A minibinder against a bacterial stress-response barrel protein

A single leucine sits amid the acidic side chains of one patch of this target, a bacterial stress-response A/B barrel domain-containing protein. The patch spans a helix and a neighboring strand, and the binder was a helical protein of 78 residues.

Target: MARVKHIALVQFKADTTPDQIDQVFSTLLDLSESIPGVEDFISGANNSPEGLAGGHTHAFVMTLTDAAARDAYLTHPEHQAFVQNYLPLIEKVTVVDFEL

Starting binder: SLEEVLEEITEEDFRRAMETQTGRKKLVYKALKIMRGKSPEEAMEVIEFLGRIDPRLYDEAMKYFMRQEAKARRAAAQ

Predicted structure:
Amino acid sequence: MARVKHIALVQFKADTTPDQIDQVFSTLLDLSESIPGVEDFISGANNSPEGLAGGHTHAFVMTLTDAAARDAYLTHPEHQAFVQNYLPLIEKVTVVDFEL
Amino acid sequence: SLEEVLEEITEEDFRRAMETQTGRKKLVYKALKIMRGKSPEEAMEVIEFLGRIDPRLYDEAMKYFMRQEAKARRAAAQ
């Protein structure tokens, strides 16, 4: 079955601090290592110079074993707790998934 | 081996690790992924090396190591 790339573009609220942003990505790294079916995780601050970022300040890419693993990740209790805890720091998120 | 880890870890990796918790976790995950499938003793050499650089790296490396051991035990039980 095909691997899935789960791609998220994140705009943090203007008053979100660098330490809070660090906590978000630190927690995401923990999820990527603890939740079954997550094979890889990369992230970074947006440094695109083209003016096409749409306000997004950061991004991450997660690789899932297959679509079932992606679905299980999205409904996993640790992921849901993460969303509940950190949603208040976020202005918007844009997500694109695709199969390899 | 520790040599393989040192060939992969860059000065930029260490700089980021000194600045943020995410940087520390990224460095640790990179180092210990190389040690997957090797003996626990070899993995501990890398962990102790990281700890000599910074105690926060030791703490993160031990967390990662214990998580991977628990994950492996669950997989073996299935």
């Amino acid at each position: 079955m095909a691997r899935v790339k789960h791609i998220a573009l994140v705009q943090f609220k203007a008053d979100t601090t660098p330490d809070q942003i660090d906590q978000v990505f630190s927690t995401l790294l923990d999820l990527s290592e603890s939740i079954p079916g997550v094979e890889d995780f990369i992230s970074g601050a947006n440094n695109s110079p083209e003016g096409l970022a749409g306000g997004h300040t950061h991004a991450f890419v997660m690789t899932l074993t297959d679509a079932a693993a992606r679905d299980a990740y999205l409904t996993h209790p640790e992921h849901q707790a993460f969303v509940q805890n950190y949603l208040p720091l976020i202005e918007k998120v844009t997500v694109v998934d695709f199969e390899l | 081996s520790l040599e393989e880890v040192l060939e992969e870890i860059t000065e930029e990796d260490f700089r980021r690790a000194m600045e943020t918790q995410t940087g520390r976790k990224k460095l640790v995950y990179k180092a210990l992924k190389i040690m997957r499938g090797k003996s626990p003793e070899e993995a501990m050499e890398v962990i102790e090396f990281l700890g000599r650089i910074d105690p926060r790296l030791y703490d993160e490396a031990m967390k990662y190591f214990m998580r991977q051991e628990a994950k492996a035990r669950r997989a073996a039980a299935q």

Every structure and binding outcome here was computed rather than measured. A script chose the mutations, each time modifying the running best. At first that was the starting binder, which the model could not place confidently on the target.

The first design combined Thr22Gly, Tyr64Asp and Arg67Glu, at positions with no established contacts. The predicted change in binding was a decrease, and the binder remained unplaced. Added negative charge may have suited this acidic site poorly.

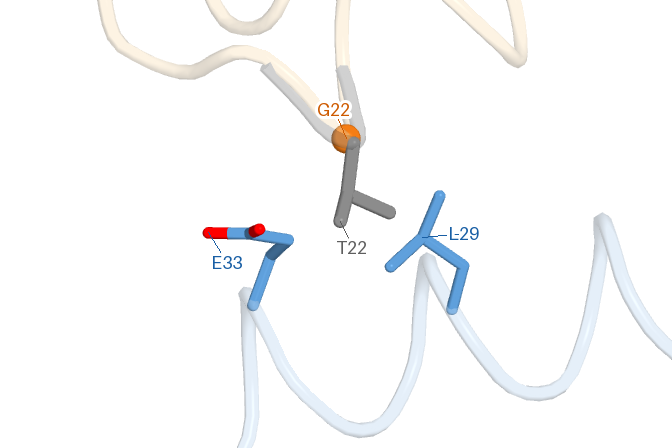
Thr22Gly with target Leu29 and Glu33, the old binder overlaid on the new pose (old side chain gray, new orange, target residues blue). Here and below, any dashes link polar atoms that lie close in one sampled model; the description keeps to bonds found in a majority of the models.

Gln21Asn, Arg36Met and Tyr64Leu came next, again with no starting contacts to go on. In a word, the prediction was neutral. The backbone of Asn21 hydrogen-bonded to target Asp22 and Leu64 rested against target Glu33, while Met36 found no lasting partner. These contacts were apparently not enough.

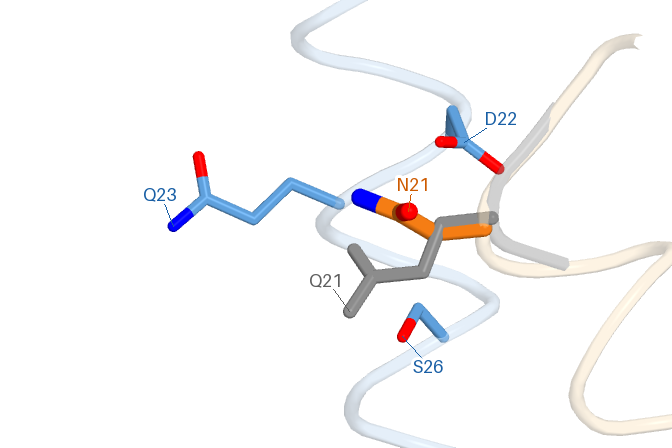
Gln21Asn with target Asp22, Gln23 and Ser26.

Gln21Thr and Thr22Gly changed two neighbors in the same unplaced binder. Afterward, it was expected to bind about as before. Gly22 made a backbone hydrogen bond to target Asp22, Thr21 held on to nothing, and the starting binder stayed the running best.

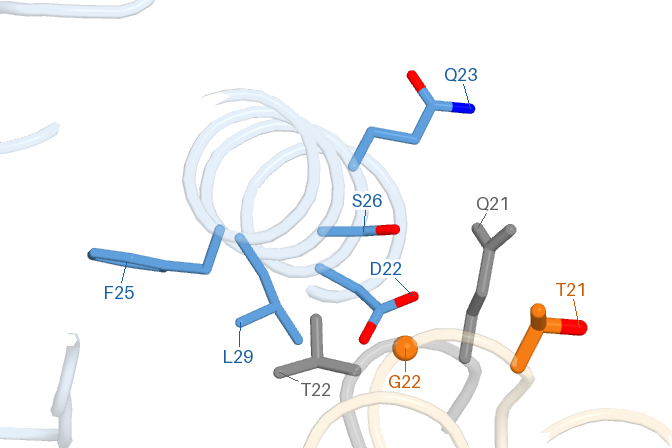
Thr22Gly and Gln21Thr with target Asp22, Gln23, Phe25, Ser26 and Leu29.

Thr20Arg, Thr22Ile and Lys25Tyr put larger side chains into that same stretch. The model suggested that they hindered recognition of the target. With no reliable pose before or after, contacts could not explain why.

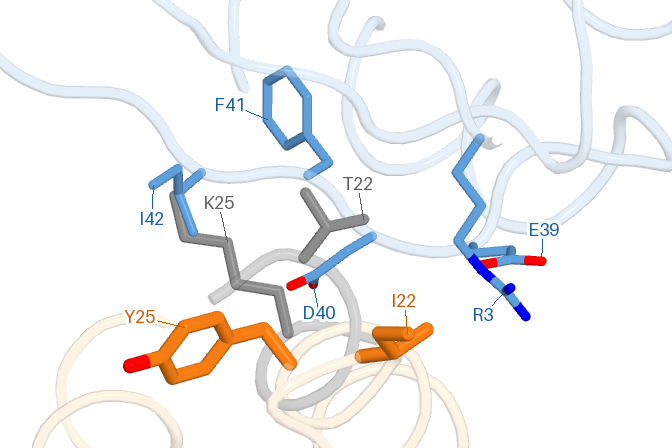
Lys25Tyr and Thr22Ile with target Glu39, Asp40, Phe41 and Ile42, the old binder overlaid on the new pose.

Gln21Glu and Val28Ala altered the starting binder's third helix. The complex was predicted to form far more readily, and this became the running best. Glu21 packed against target Ser26 and hydrogen-bonded to it and Gln23, while its backbone bonded to target Asp22 despite their like charges. Ala28 had no steady contact, but a smaller side chain might have let the helix settle, so neither mutation could claim the gain alone.

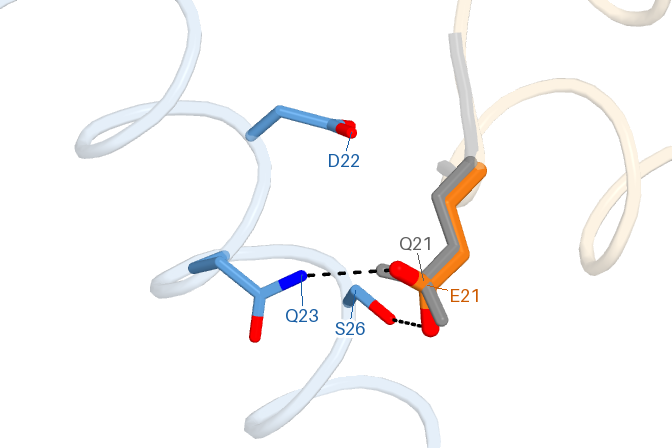
Gln21Glu with target Asp22, Gln23 and Ser26.

Lys71Glu reversed a charge in the binder's fifth helix, where the lysine hydrogen-bonded to the backbone of target Glu33. The thing to know is that it greatly weakened the predicted interaction. The pose became uncertain, plausibly because glutamate could not donate that bond and was repelled by the acidic surface.

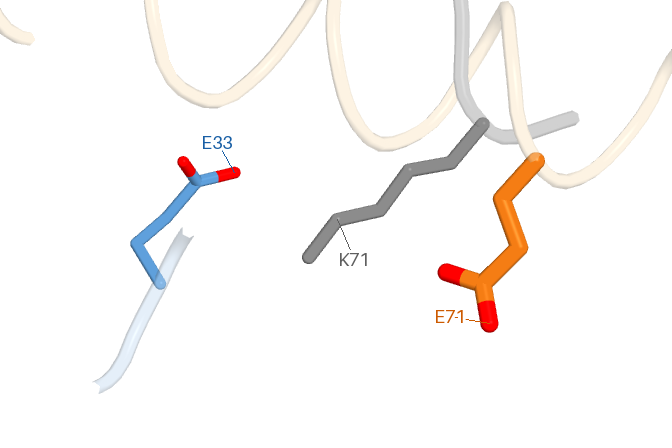
Lys71Glu with target Glu33.

The next design carried Glu21Trp, Thr22Val and Gln68Tyr. Glu21 had the bonds just described, and Gln68 only grazed target Glu33. Thr22 hydrogen-bonded to target Asp22 and the Ser26 backbone, and leaned on Phe25. Computed binding fell sharply, leaving no trustworthy pose. Valine lacks threonine's hydroxyl and tryptophan is bulky, so either could have disrupted this polar network.

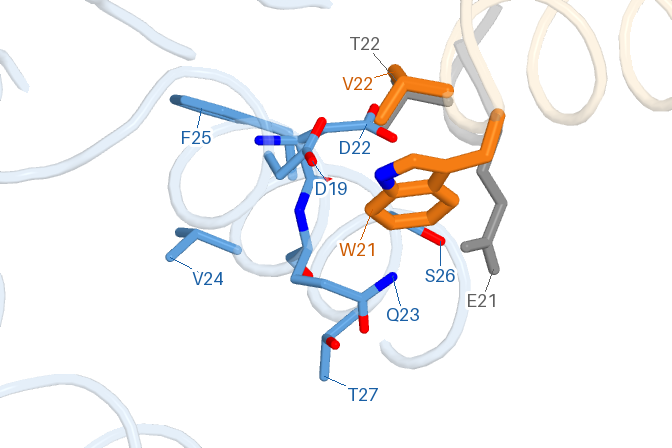
Glu21Trp and Thr22Val with target Asp22, Gln23, Phe25 and Ser26, overlaid on the earlier pose.

Glu21Asp shortened the side chain that reached target Gln23 and Ser26. Alongside it, Lys25Leu replaced a lysine that hydrogen-bonded to target Ser26, lay across Leu29 and formed a salt bridge with Asp30. The predicted verdict was much worse, with no dependable pose. Lost reach, lost charge or both could have been responsible.

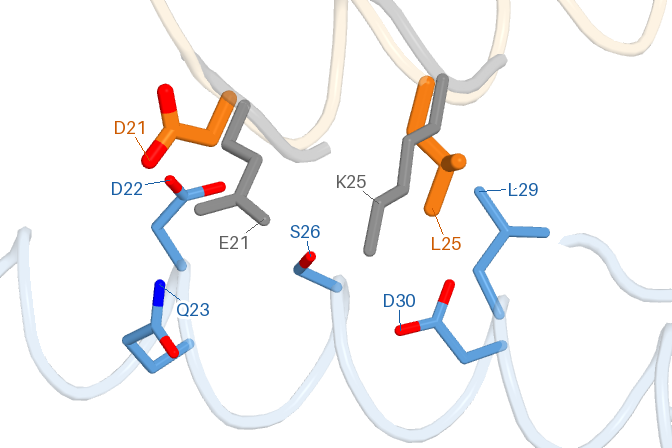
Lys25Leu and Glu21Asp with target Asp22, Gln23, Ser26, Leu29 and Asp30, overlaid on the earlier pose.

Lys26Met, Tyr29Arg and Lys33Arg ran along the third helix. Lys26 had hydrogen-bonded to target Ser43, Tyr29 had packed against target Leu29 and Glu33, and Lys33 had paired with that glutamate. The binder was now expected to bind tighter, and all three were carried forward.

Met26 settled against target Leu29 and Ile42. Both arginines formed salt bridges with target Asp40, with Arg29 also bonding to the target's backbone at Phe41 and Arg33 at Glu39. Binder Gln68 gained a hydrogen bond to target Glu33. The trio seemed to match the surface, with nonpolar against nonpolar and positive against negative.

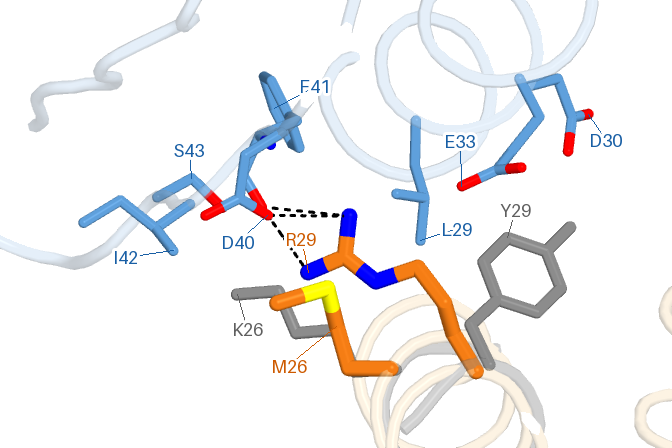
Tyr29Arg and Lys26Met with target Leu29, Glu33, Asp40, Phe41, Ile42 and Ser43.

Lys25Asn and Lys71Arg replaced the lysine spanning target Ser26, Leu29 and Asp30 and the one bonded to the target's Glu33 backbone. The model indicated that recognition suffered badly, and it could no longer place the binder. Short, neutral asparagine was the likelier culprit, since arginine kept its position's charge, but the two were not tested apart.

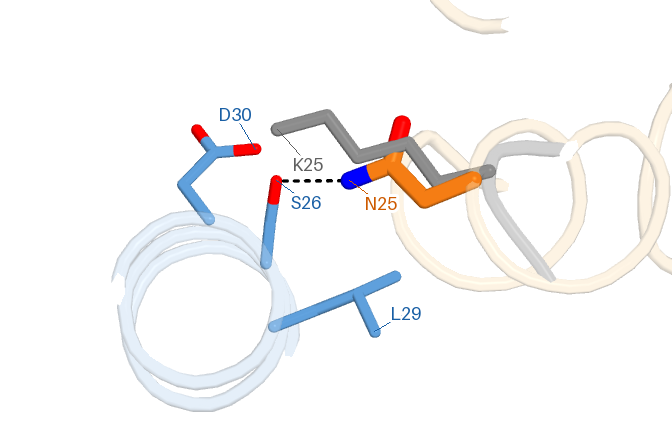
Lys25Asn with target Ser26, Leu29 and Asp30.

Tyr64Arg replaced a ring in the fifth helix that rested on target Glu33. The complex was predicted to form more readily, making this the running best. Arg64 formed a salt bridge with that glutamate, as did binder Arg67, while Gln68 and Lys71 lost their hydrogen bonds to it. Charge pairing apparently outweighed those losses, which would also fit the lack of gain in the designs with aspartate or leucine here.

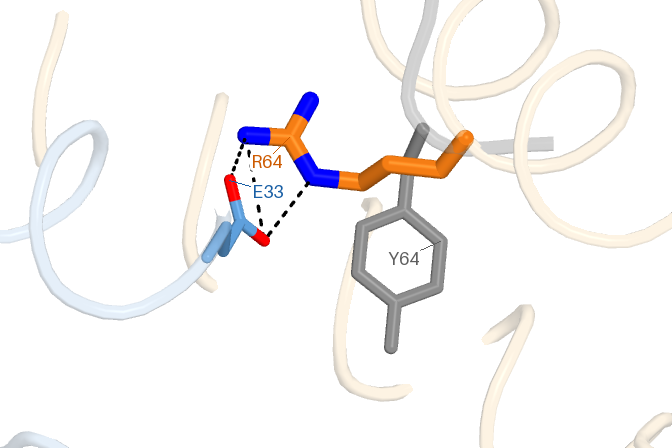
Tyr64Arg with target Glu33.

Lys25Ala, on its own, trimmed the side chain touching target Ser26, Leu29 and Asp30. It severely weakened the modelled interaction. Alanine only brushed Leu29, and the binder lost Glu21's bond to target Ser26 and Met26's packing on target Ile42. Binder Lys63 picked up target Asp30 and Lys71 regained its backbone bond, without making up the loss. Lys25 seemed to help seat its whole helix.

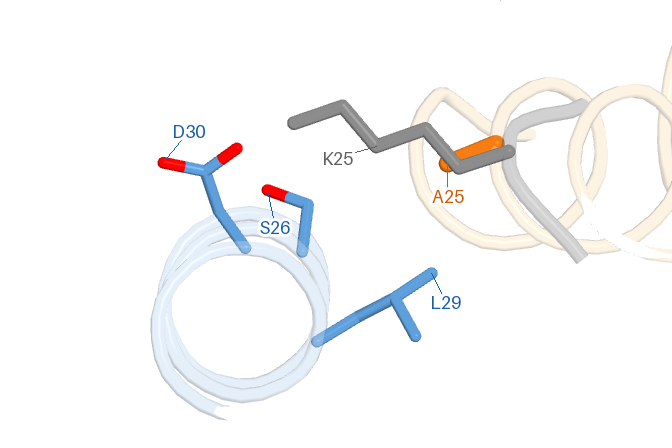
Lys25Ala with target Ser26, Leu29 and Asp30.

Arg33Asp reversed the charge of the residue holding target Asp40 and the Glu39 backbone. Predicted binding decreased. Asp33 had no stable partner, and binder Arg29 stopped packing on target Leu29. A short acid was probably unable to reach the strand and was repelled by it.

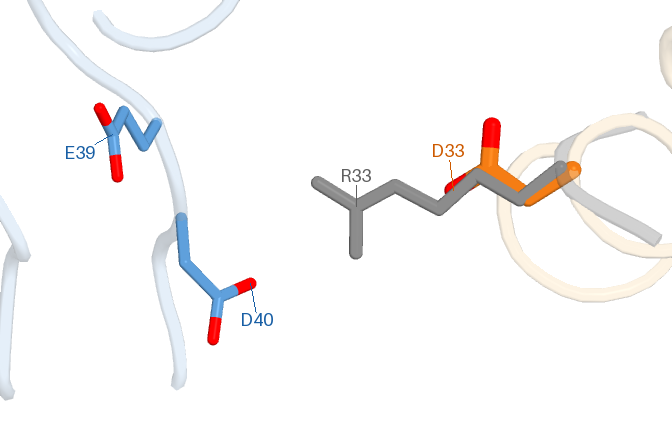
Arg33Asp with target Glu39 and Asp40.

Lys25Met swapped the lysine at target Ser26, Leu29 and Asp30 for a neutral chain of similar length. The prediction, in short, was far worse. Methionine packed against all three but made neither the hydrogen bond nor the salt bridge, and Glu21 again lost its bond to target Ser26. Filling the space was apparently no substitute for a charged tip.

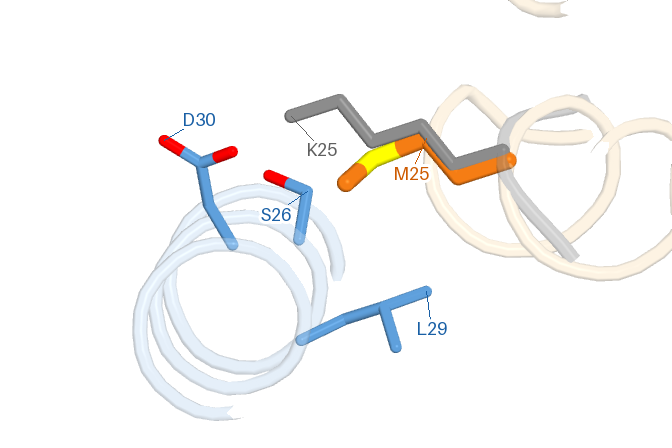
Lys25Met with target Ser26, Leu29 and Asp30.

Thr20Asn changed a loop residue resting on target Asp22, while Lys25Tyr put a ring in place of the lysine paired with target Asp30. The binder was expected to bind much more loosely, and its pose was unresolved. Losing the lysine's charge could have been enough, though Asn20 may have contributed.

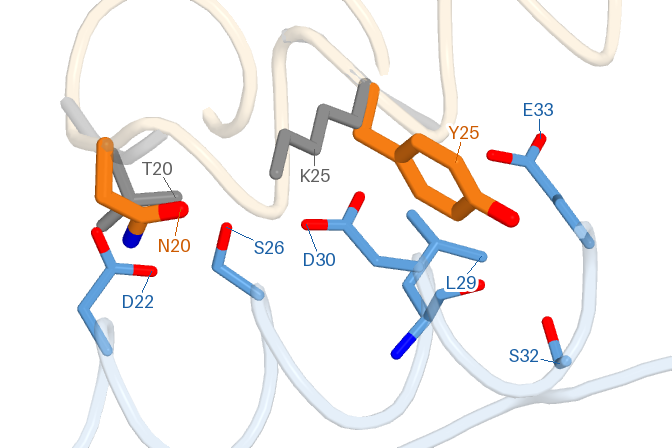
Lys25Tyr and Thr20Asn with target Asp22, Ser26, Leu29 and Asp30, overlaid on the earlier pose.

Glu21Ser and Arg67Asn replaced the glutamate contacting target Asp22 and Ser26 and an arginine paired with target Glu33. The model suggested poorer recognition. Ser21 kept both hydrogen bonds but not the packing on Ser26, and Asn67 made no lasting contact. The missing salt bridge was a plausible cause, though the mutations were not separated.

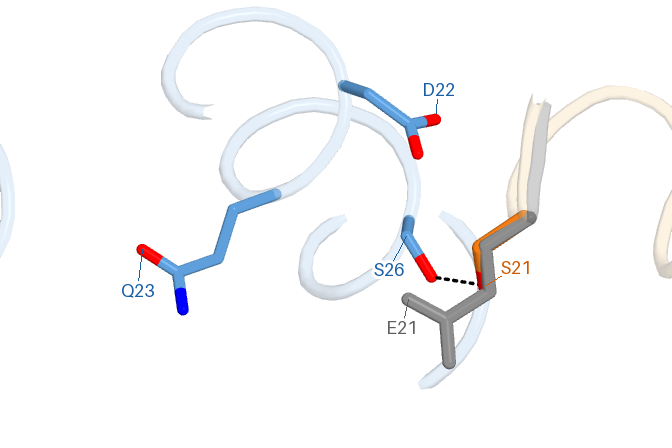
Glu21Ser with target Asp22, Gln23 and Ser26.

The best design overall carried Gln21Glu, Lys26Met, Val28Ala, Tyr29Arg, Lys33Arg and Tyr64Arg. It had a confidently modelled interface and was predicted to bind far better than the start.

Final binder: SLEEVLEEITEEDFRRAMETETGRKMLARKALRIMRGKSPEEAMEVIEFLGRIDPRLYDEAMKRFMRQEAKARRAAAQ

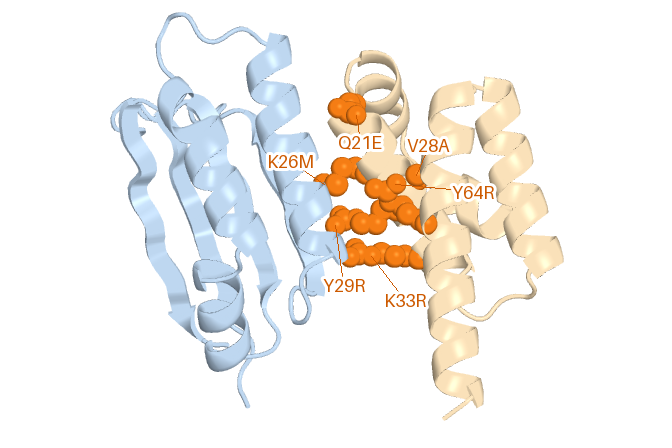
The final complex, with the target pale blue, the binder pale orange and changed side chains as orange spheres.

The predictions favored long, positive side chains facing this target's acids: binder Lys25 at target Asp30, Arg29 and Arg33 at Asp40 and the strand's backbone, and Arg64 and Arg67 at Glu33. Between the charges, the favored designs laid nonpolar Met26 against target Leu29, Phe41 and Ile42. Near target Asp22 and Ser26 they used the hydrogen bonds of binder Glu21 and Thr22, although neither position was tested alone.

The changes to avoid, by these predictions, were acids at binder positions 33 and 71 and, above all, a neutral residue at 25, where lysine offered packing, a hydrogen bond and a salt bridge in one side chain.